Mutational analysis of a nanobody designed against a Klosneuvirinae Atg8 protein

The nanobody covered a lysine-rich surface of helices and adjoining loops on its target, the ubiquitin-like autophagy protein Atg8 from an unclassified member of the Klosneuvirinae. All structures and effects on binding were computed, not measured.

Target sequence: MWKYVFSKNPAPVRNGYEFKMQHSFEKRKEESKKIIEKYQNKVPVIIEKGEASLLPNPVKQKFLLQKDLTIGQYLYIIRKQINIDSTESIFLIVNESYIPPNSATIGEVYDKYADKDGFLYITYSAQQVFG

Starting nanobody: QVQLQESGGGLVQAGESLRLSCAASGGTDDIYAMGWFRQAPGKEREFVASIHWNVGYTYAMDFVKGRFTISRDNSKNTLYLQMNSLKPEDTAVYYCAARLRPGPPRSEEAYDYWGQGTQVTVSS

Computed backbone of the complex, before any changes:
């Protein structure tokens, strides 16, 4: 019996690398804290393109998402934003290597994988690498 | 190294309130989240609630929703559990726990440091 997590996940990515390079930890924490204090049913999310991906960069990097939004619904939003060919597959990566299932909610993913600064960092990529 | 010390337990009547405290000391800058667990006699320890240490995002089980409130005071490095409308079923040893990394908040294995526990007894 093989460990399906390792055979299904891409090579590790640096979730949120660009955003964290542009903003100090304290500034990121302050911003996310205000959102968490203001909204009971929403969580702050940062989306970035995978470093090795040839996909378009996101138009909008910062999202305030309803907790009950599913990963599949969010994928649809991202695909529309970056305007990619309908034949191109993309997937979302959190926690450096984990691909959440389409049925998982943003709230469930946030509960497990939010950063210490209070943002959930998600990376989109067109390539799945086994390694 | 994080050290945790619970206080505030005791004997109360059904319908009354208690406030539990958990003082954290040591390497508290490393704390990602803190939580409360409880263990009734003869039962497995169960998750109650957790709080993201830096931003205050909370997650609580349905069986305490509306009655228990988790909070923290970062200036005192103290975690709280306000327990209202207590029932005999809430009788348990309550444990404070801290985790240093993201992970499943309901899993005991995700928590790196544990307090000794404080007894809460609710009589009819």
């Amino acid at each position: 019996m093989w460990k399906y997590v390792f055979s299904k996940n891409p090579a590790p990515v640096r979730n949120g690398y660009e955003f964290k390079m542009q903003h100090s930890f304290e500034k990121r924490k302050e911003e996310s804290k205000k959102i968490i204090e203001k909204y009971q049913n929403k969580v702050p999310v940062i989306i970035e393109k995978g470093e090795a991906s040839l996909l378009p960069n996101p138009v909008k990097q910062k999202f305030l998402l309803q907790k009950d939004l599913t990963i599949g619904q969010y994928l649809y939003i991202i695909r529309k934003q970056i305007n990619i060919d309908s034949t191109e597959s993309i997937f979302l990566i959190v926690n450096e290597s984990y691909i959440p299932p389409n049925s998982a909610t943003i709230g469930e993913v946030y509960d497990k994988y939010a950063d210490k600064d209070g943002f959930l960092y998600i990376t989109y990529s067109a390539q799945q690498v086994f390694g | 190294q994080v050290q945790l010390q619970e206080s505030g337990g005791g004997l109360v009547q059904a319908g009354e309130s208690l406030r539990l405290s958990c003082a954290a000391s040591g390497g508290t800058d490393d704390i990602y989240a803190m939580g409360w667990f409880r263990q009734a006699p003869g039962k497995e320890r169960e998750f109650v609630a957790s709080i993201h240490w830096n931003v205050g995002y909370t997650y609580a089980m349905d069986f305490v929703k509306g009655r228990f409130t988790i909070s923290r005071d970062n200036s005192k490095n103290t975690l709280y559990l306000q327990m209202n409308s207590l029932k005999p079923e809430d009788t348990a040893v309550y444990y404070c726990a801290a985790r240093l990394r993201p992970g499943p908040p309901r899993s005991e294995e995700a928590y790196d440091y544990w307090g000794q526990g404080t007894q809460v007894t609710v009589s009819s």

Numbering ran sequentially along each chain, without an antibody scheme. Initially, CDR1 met the target loop around Lys116, CDR2 reached from that loop to the helices bearing Ile36 and Tyr110, and CDR3 lay against target Lys112 and Tyr113. Every mutation was in the binder, and each variant was built on and compared with the incumbent, the best design so far.

The first variant was N54L+Y57V, in CDR2. Asn54 had packed on target Lys29 and hydrogen-bonded to the Lys116 backbone; Tyr57 had lain against target Ile36, Lys67 and Tyr110 and hydrogen-bonded to Asp111. Predicted affinity was far lower, and no reliable pose emerged. Neither replacement offered a hydrogen-bonding side chain, a possible cause.

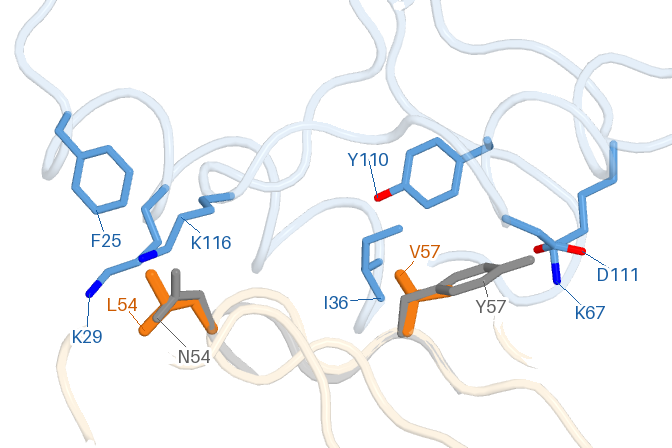
N54L+Y57V laid onto the earlier pose, with old side chains gray, new ones orange and target residues, including Lys29, Asp111 and Lys116, blue. Here and below, any dashes link polar atoms that lie close in one sampled model; the description keeps to bonds found in a majority of the models.

V55L+Y57L altered the same tyrosine along with Val55, which had rested on target Lys33 and Gly118. The pair was predicted to impair binding severely. The complex could not be modelled with confidence, and neither mutation could be blamed separately.

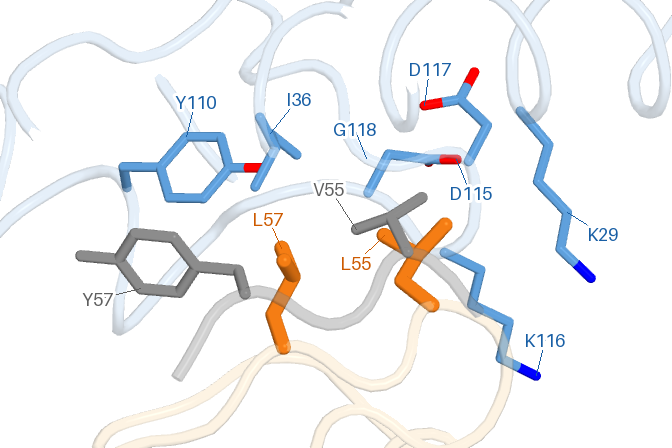
V55L+Y57L near target Ile36, Tyr110 and Gly118.

In CDR1, Y32H replaced a tyrosine that had hydrogen-bonded to the backbone of target Ala114 and packed against Ala114 and Lys116. By the model, this variant was much less likely to bind. It gave no dependable pose from which to read a reason.

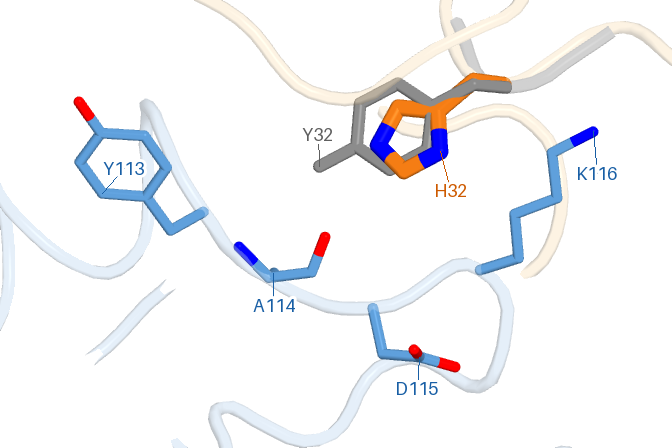
Y32H beside target Ala114, Asp115 and Lys116.

H52N+P104F changed His52, which had hydrogen-bonded to the backbone of target Asp115 and leaned on Lys116, and Pro104, which had only grazed target Lys112. Predicted affinity fell sharply and the binder's placement became uncertain. Either the lost imidazole or the added CDR3 bulk could have been responsible.

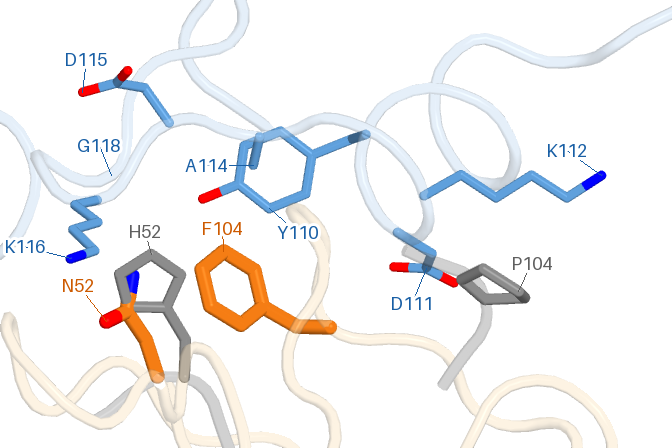
H52N+P104F with target Lys112, Asp115 and Lys116.

G56L+Y57N combined a change at Gly56, in faint contact with target Ile36, with another at Tyr57, which had spanned Ile36 to Asp111. The variant was far less likely to bind, by the model, and had no credible pose. Leucine may have strained the loop, or asparagine may have been too small to stand in for the ring.

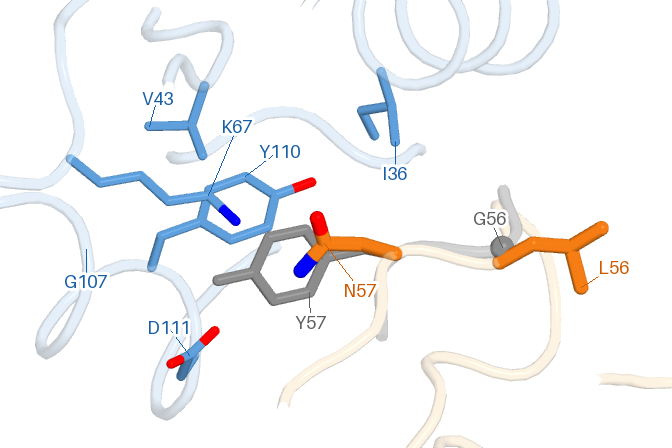
G56L+Y57N near target Ile36, Tyr110 and Asp111.

P104D replaced the CDR3 proline at the fringe of target Lys112. It was predicted to improve binding and became the incumbent. Asp104 packed against that lysine, where a negative charge plausibly suited the positive side chain, although no salt bridge was seen.

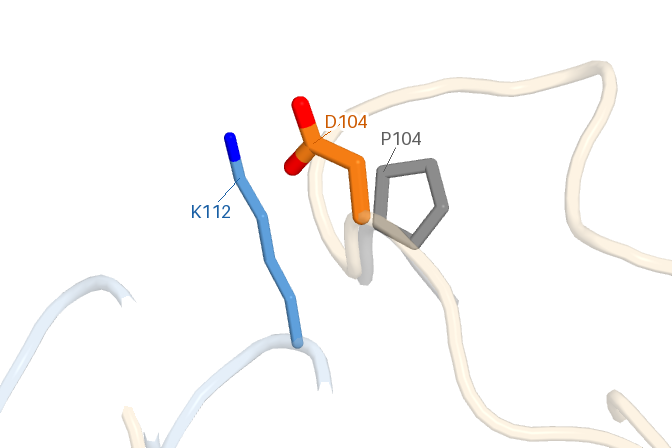
P104D beside target Lys112.

G103P+P105R flanked this aspartate. Gly103 had shared a backbone-to-backbone hydrogen bond with target Lys112, and Pro105 had rested on target Asp111. Predicted affinity was about the same, and the incumbent stayed. The pose shifted: Pro103 packed on target Lys112 and Tyr113 and bonded through its backbone to Asn95, while Arg105 skimmed target Asn95 to Ser97. Binder Ser50 and His52 gained hydrogen bonds to Asp111, but binder Tyr32, Asn54 and Val55 lost contacts with the Lys116 loop, so gains and losses may have cancelled.

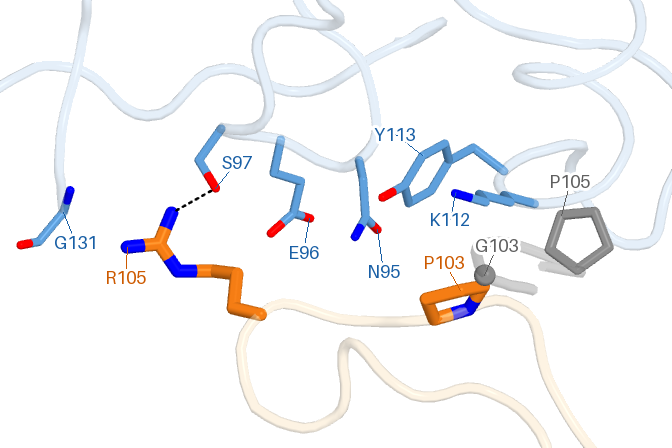
G103P+P105R near target Asn95, Lys112 and Tyr113, with the old binder laid onto the new pose.

Y57F removed only the hydroxyl through which Tyr57 had bonded to target Asp111. Predicted affinity was lower. Phe57 packed on target Ile36, Val43, Lys67, Tyr110 and Asp111, suggesting that the missing hydrogen bond accounted for the decline.

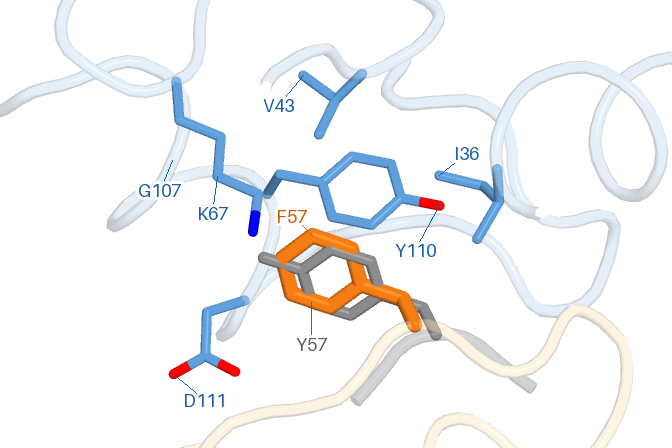
Y57F among target Ile36, Val43, Tyr110 and Asp111.

D30G+R99L altered Asp30, whose backbone had bonded to target Lys116, and Arg99, which had brushed target Asp111. Together they were predicted to impair binding heavily, leaving no trustworthy pose. A looser CDR1 or the loss of positive charge near Asp111 might have contributed.

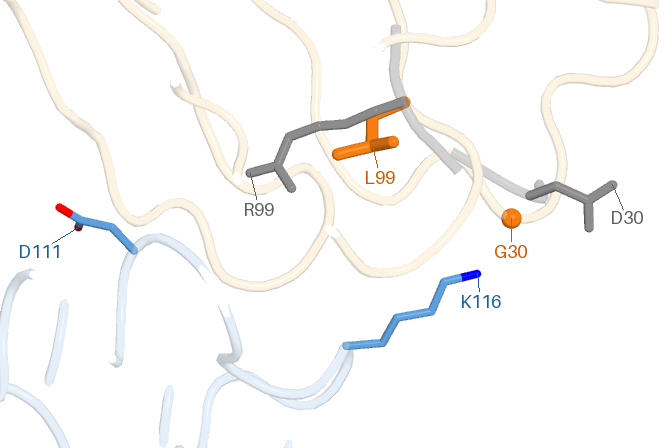
D30G+R99L laid onto the earlier pose, with target Asp111 and Lys116.

L100M exchanged a CDR3 leucine in marginal contact with target Lys116. Predicted binding was essentially unchanged, and the mutation was not kept. Met100 made no lasting contact, consistent with a peripheral position.

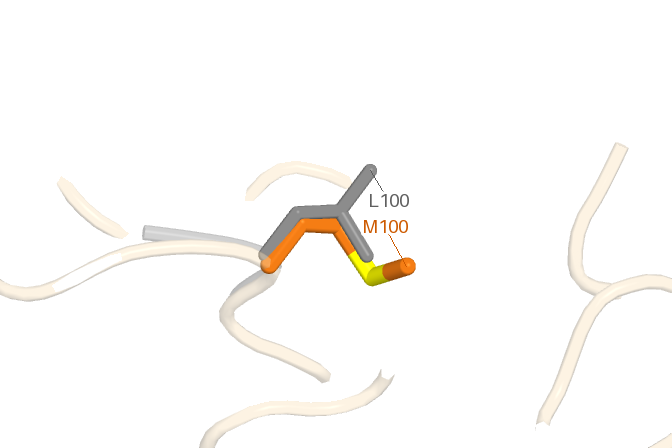
L100M, with no target residue close enough to draw.

Y57V, on its own, shortened the side chain that had packed around target Ile36 and bonded to Asp111. By the model, the variant was much less likely to bind. Val57 still touched target Ile36 and Tyr110 but reached neither Lys67 nor Asp111, and a new bond from binder Arg99 to the Asp111 backbone did not compensate. The steeper decline than with phenylalanine suggested that the ring mattered as well as the hydroxyl.

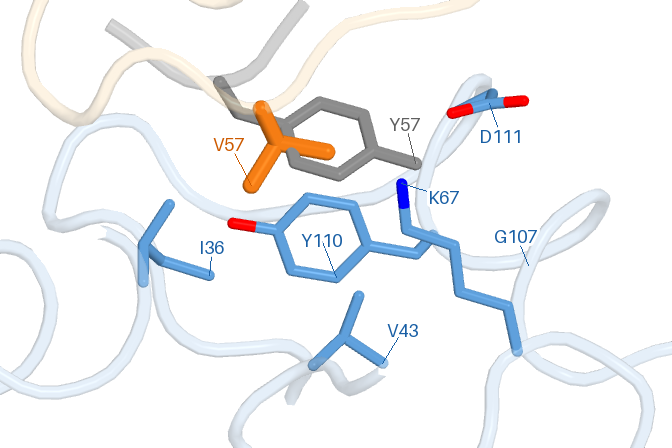
Y57V among target Ile36, Lys67, Tyr110 and Asp111.

Y32H, now alongside Asp104, again replaced the tyrosine that had met target Ala114 and Lys116. Predicted affinity was higher, and this variant became the incumbent. His32 preserved the hydrogen bond to the Ala114 backbone and packed on target Asp115 and Lys116, while binder Val55 lost a contact with Ile36. The contacts did not explain the reversal from the earlier Y32H variant; Asp104, the only sequence difference, may have steadied the pose enough for histidine to help.

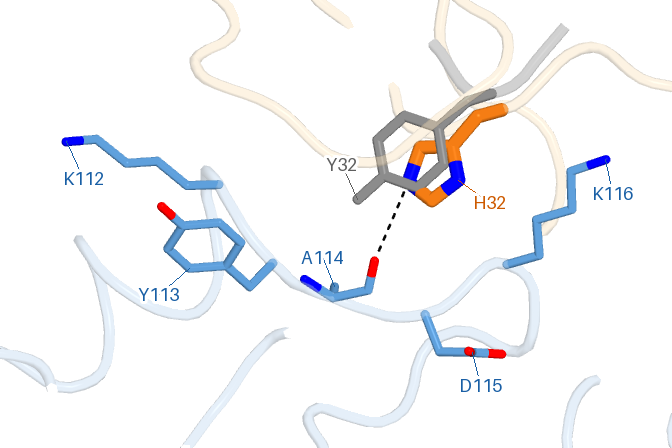
Y32H with target Ala114, Asp115 and Lys116.

Y57R put arginine in place of the tyrosine lodged among target Ile36, Val43, Lys67, Tyr110 and Asp111. It was predicted to impair binding greatly, and no convincing pose was found. Although arginine can pair with aspartate, a flexible cation probably fitted poorly on a partly hydrophobic patch beside Lys67.

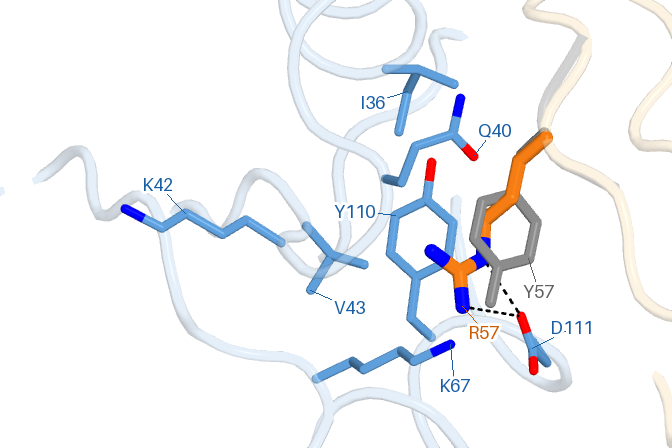
Y57R near target Ile36, Lys67 and Asp111.

L100H changed a leucine that by then had no persistent target contact. The variant was about as likely to bind, by the model, and the incumbent remained. His100 only brushed target Lys116, again suggesting a minor role for this position.

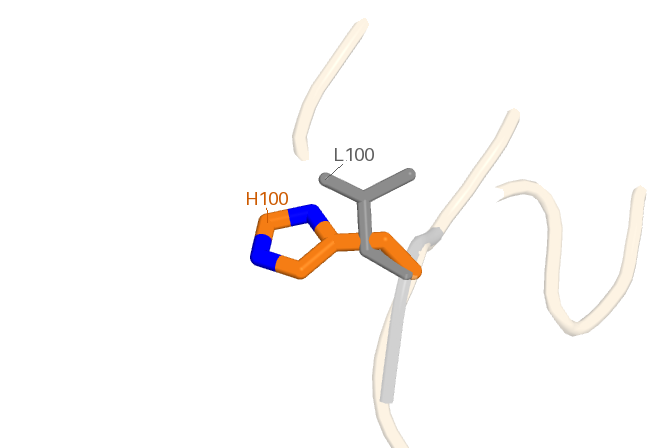
L100H, with no target residue within drawing range.

P102V+E109S changed Pro102, which had packed on target Tyr113, and Glu109, which had made no stable contact. The pair was predicted to improve binding, and both mutations were carried forward. Val102 likewise packed on Tyr113 and Ser109 stayed off the target, so the contacts neither explained the gain nor assigned it to one mutation.

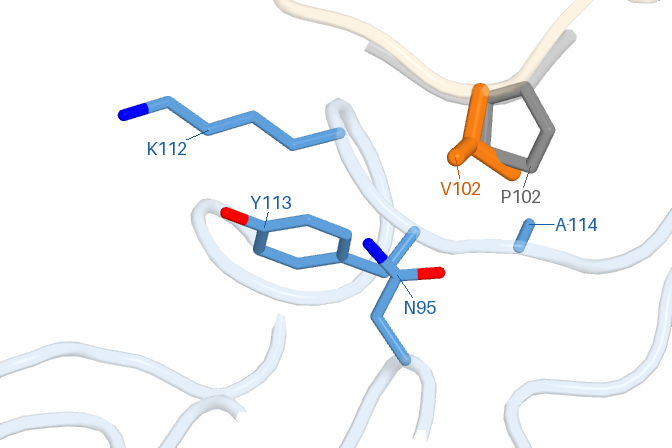
P102V from the P102V+E109S variant, near target Lys112 and Tyr113.

H32D replaced the histidine that had bonded to the target Ala114 backbone and lain against Asp115 and Lys116. Predicted affinity was much lower, with no well-defined pose. Aspartate lacked the ring and hydrogen-bond donor shared by tyrosine and histidine, and may have been repelled by Asp115.

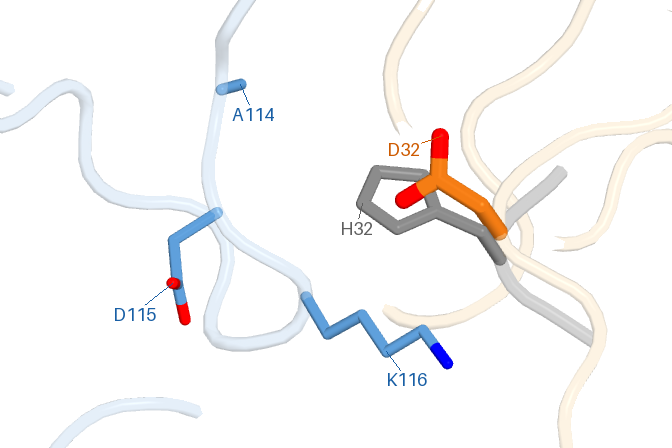
H32D beside target Ala114, Asp115 and Lys116.

D29W introduced a large ring at binder Asp29, whose backbone had bonded to target Lys116. Predicted affinity hardly moved, and the mutation was dropped. Trp29 found no regular contact, but the backbone of binder Asp30 took over the bond, which probably cushioned the change.

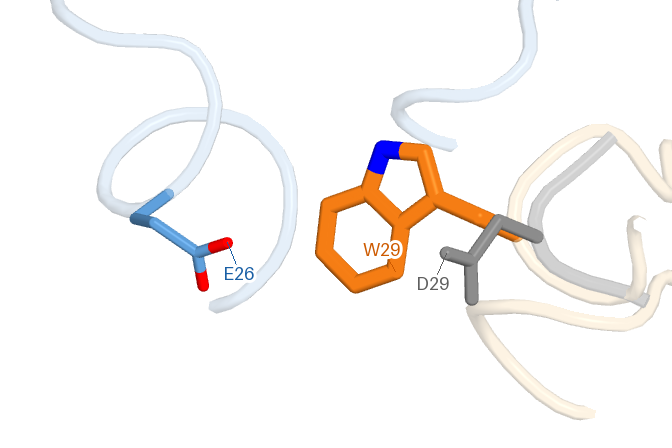
D29W near target Glu26.

P105R, this time with Gly103 intact, replaced the proline resting on target Asp111 and Lys112. The variant was far less likely to bind, by the model. Arg105 formed a salt bridge with Asp111, but binder Tyr57 lost its hydrogen bond to that residue and binder Tyr59 its packing there; the bond to Lys116 also passed from binder Asp29 to Asp30. Arginine apparently displaced better partners of Asp111, whereas in the shifted G103P+P105R pose it had lain elsewhere.

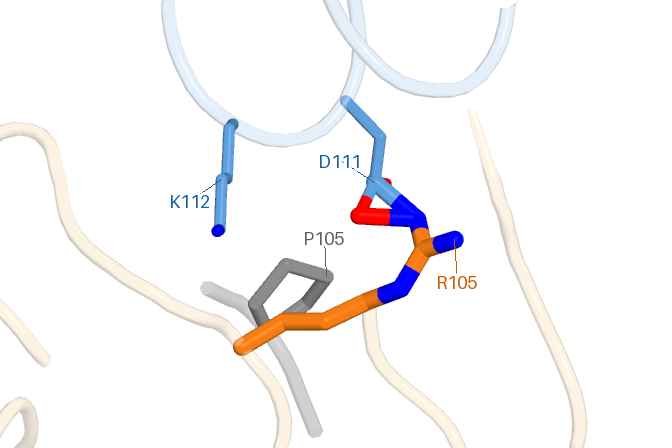
P105R with target Asp111 and Lys112.

The best design overall carried Y32H+P102V+P104D+E109S. Its predicted affinity was far higher than that of the starting nanobody, and its interface was modelled with confidence.

Final nanobody: QVQLQESGGGLVQAGESLRLSCAASGGTDDIHAMGWFRQAPGKEREFVASIHWNVGYTYAMDFVKGRFTISRDNSKNTLYLQMNSLKPEDTAVYYCAARLRVGDPRSESAYDYWGQGTQVTVSS

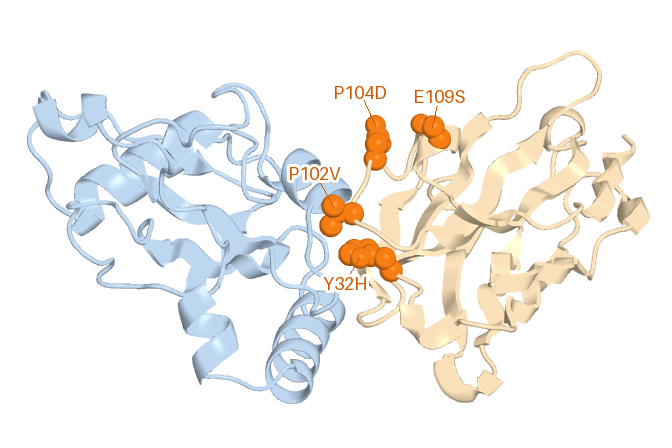
The final complex, with the target pale blue, the binder pale orange and side chains differing from the start as orange spheres.

For this target, the predictions favored tyrosine at binder position 57, with its ring on the patch around target Ile36 and Tyr110 and its hydroxyl on Asp111. The backbone of the target loop from Ala114 to Lys116 called for hydrogen-bonding side chains: a ring at binder position 32, preferably histidine once Asp104 was present, and His52 and Asn54, although these were never changed alone. In CDR3, the model favored aspartate at 104 beside target Lys112, proline at 105, and valine at 102 on target Tyr113, the last tested only with Ser109. Binder positions 29 and 100 tolerated the changes tried without predicted benefit. The predictions argued against replacing Tyr57, placing aspartate at 32, or adding a salt bridge to target Asp111 at the expense of its existing partners.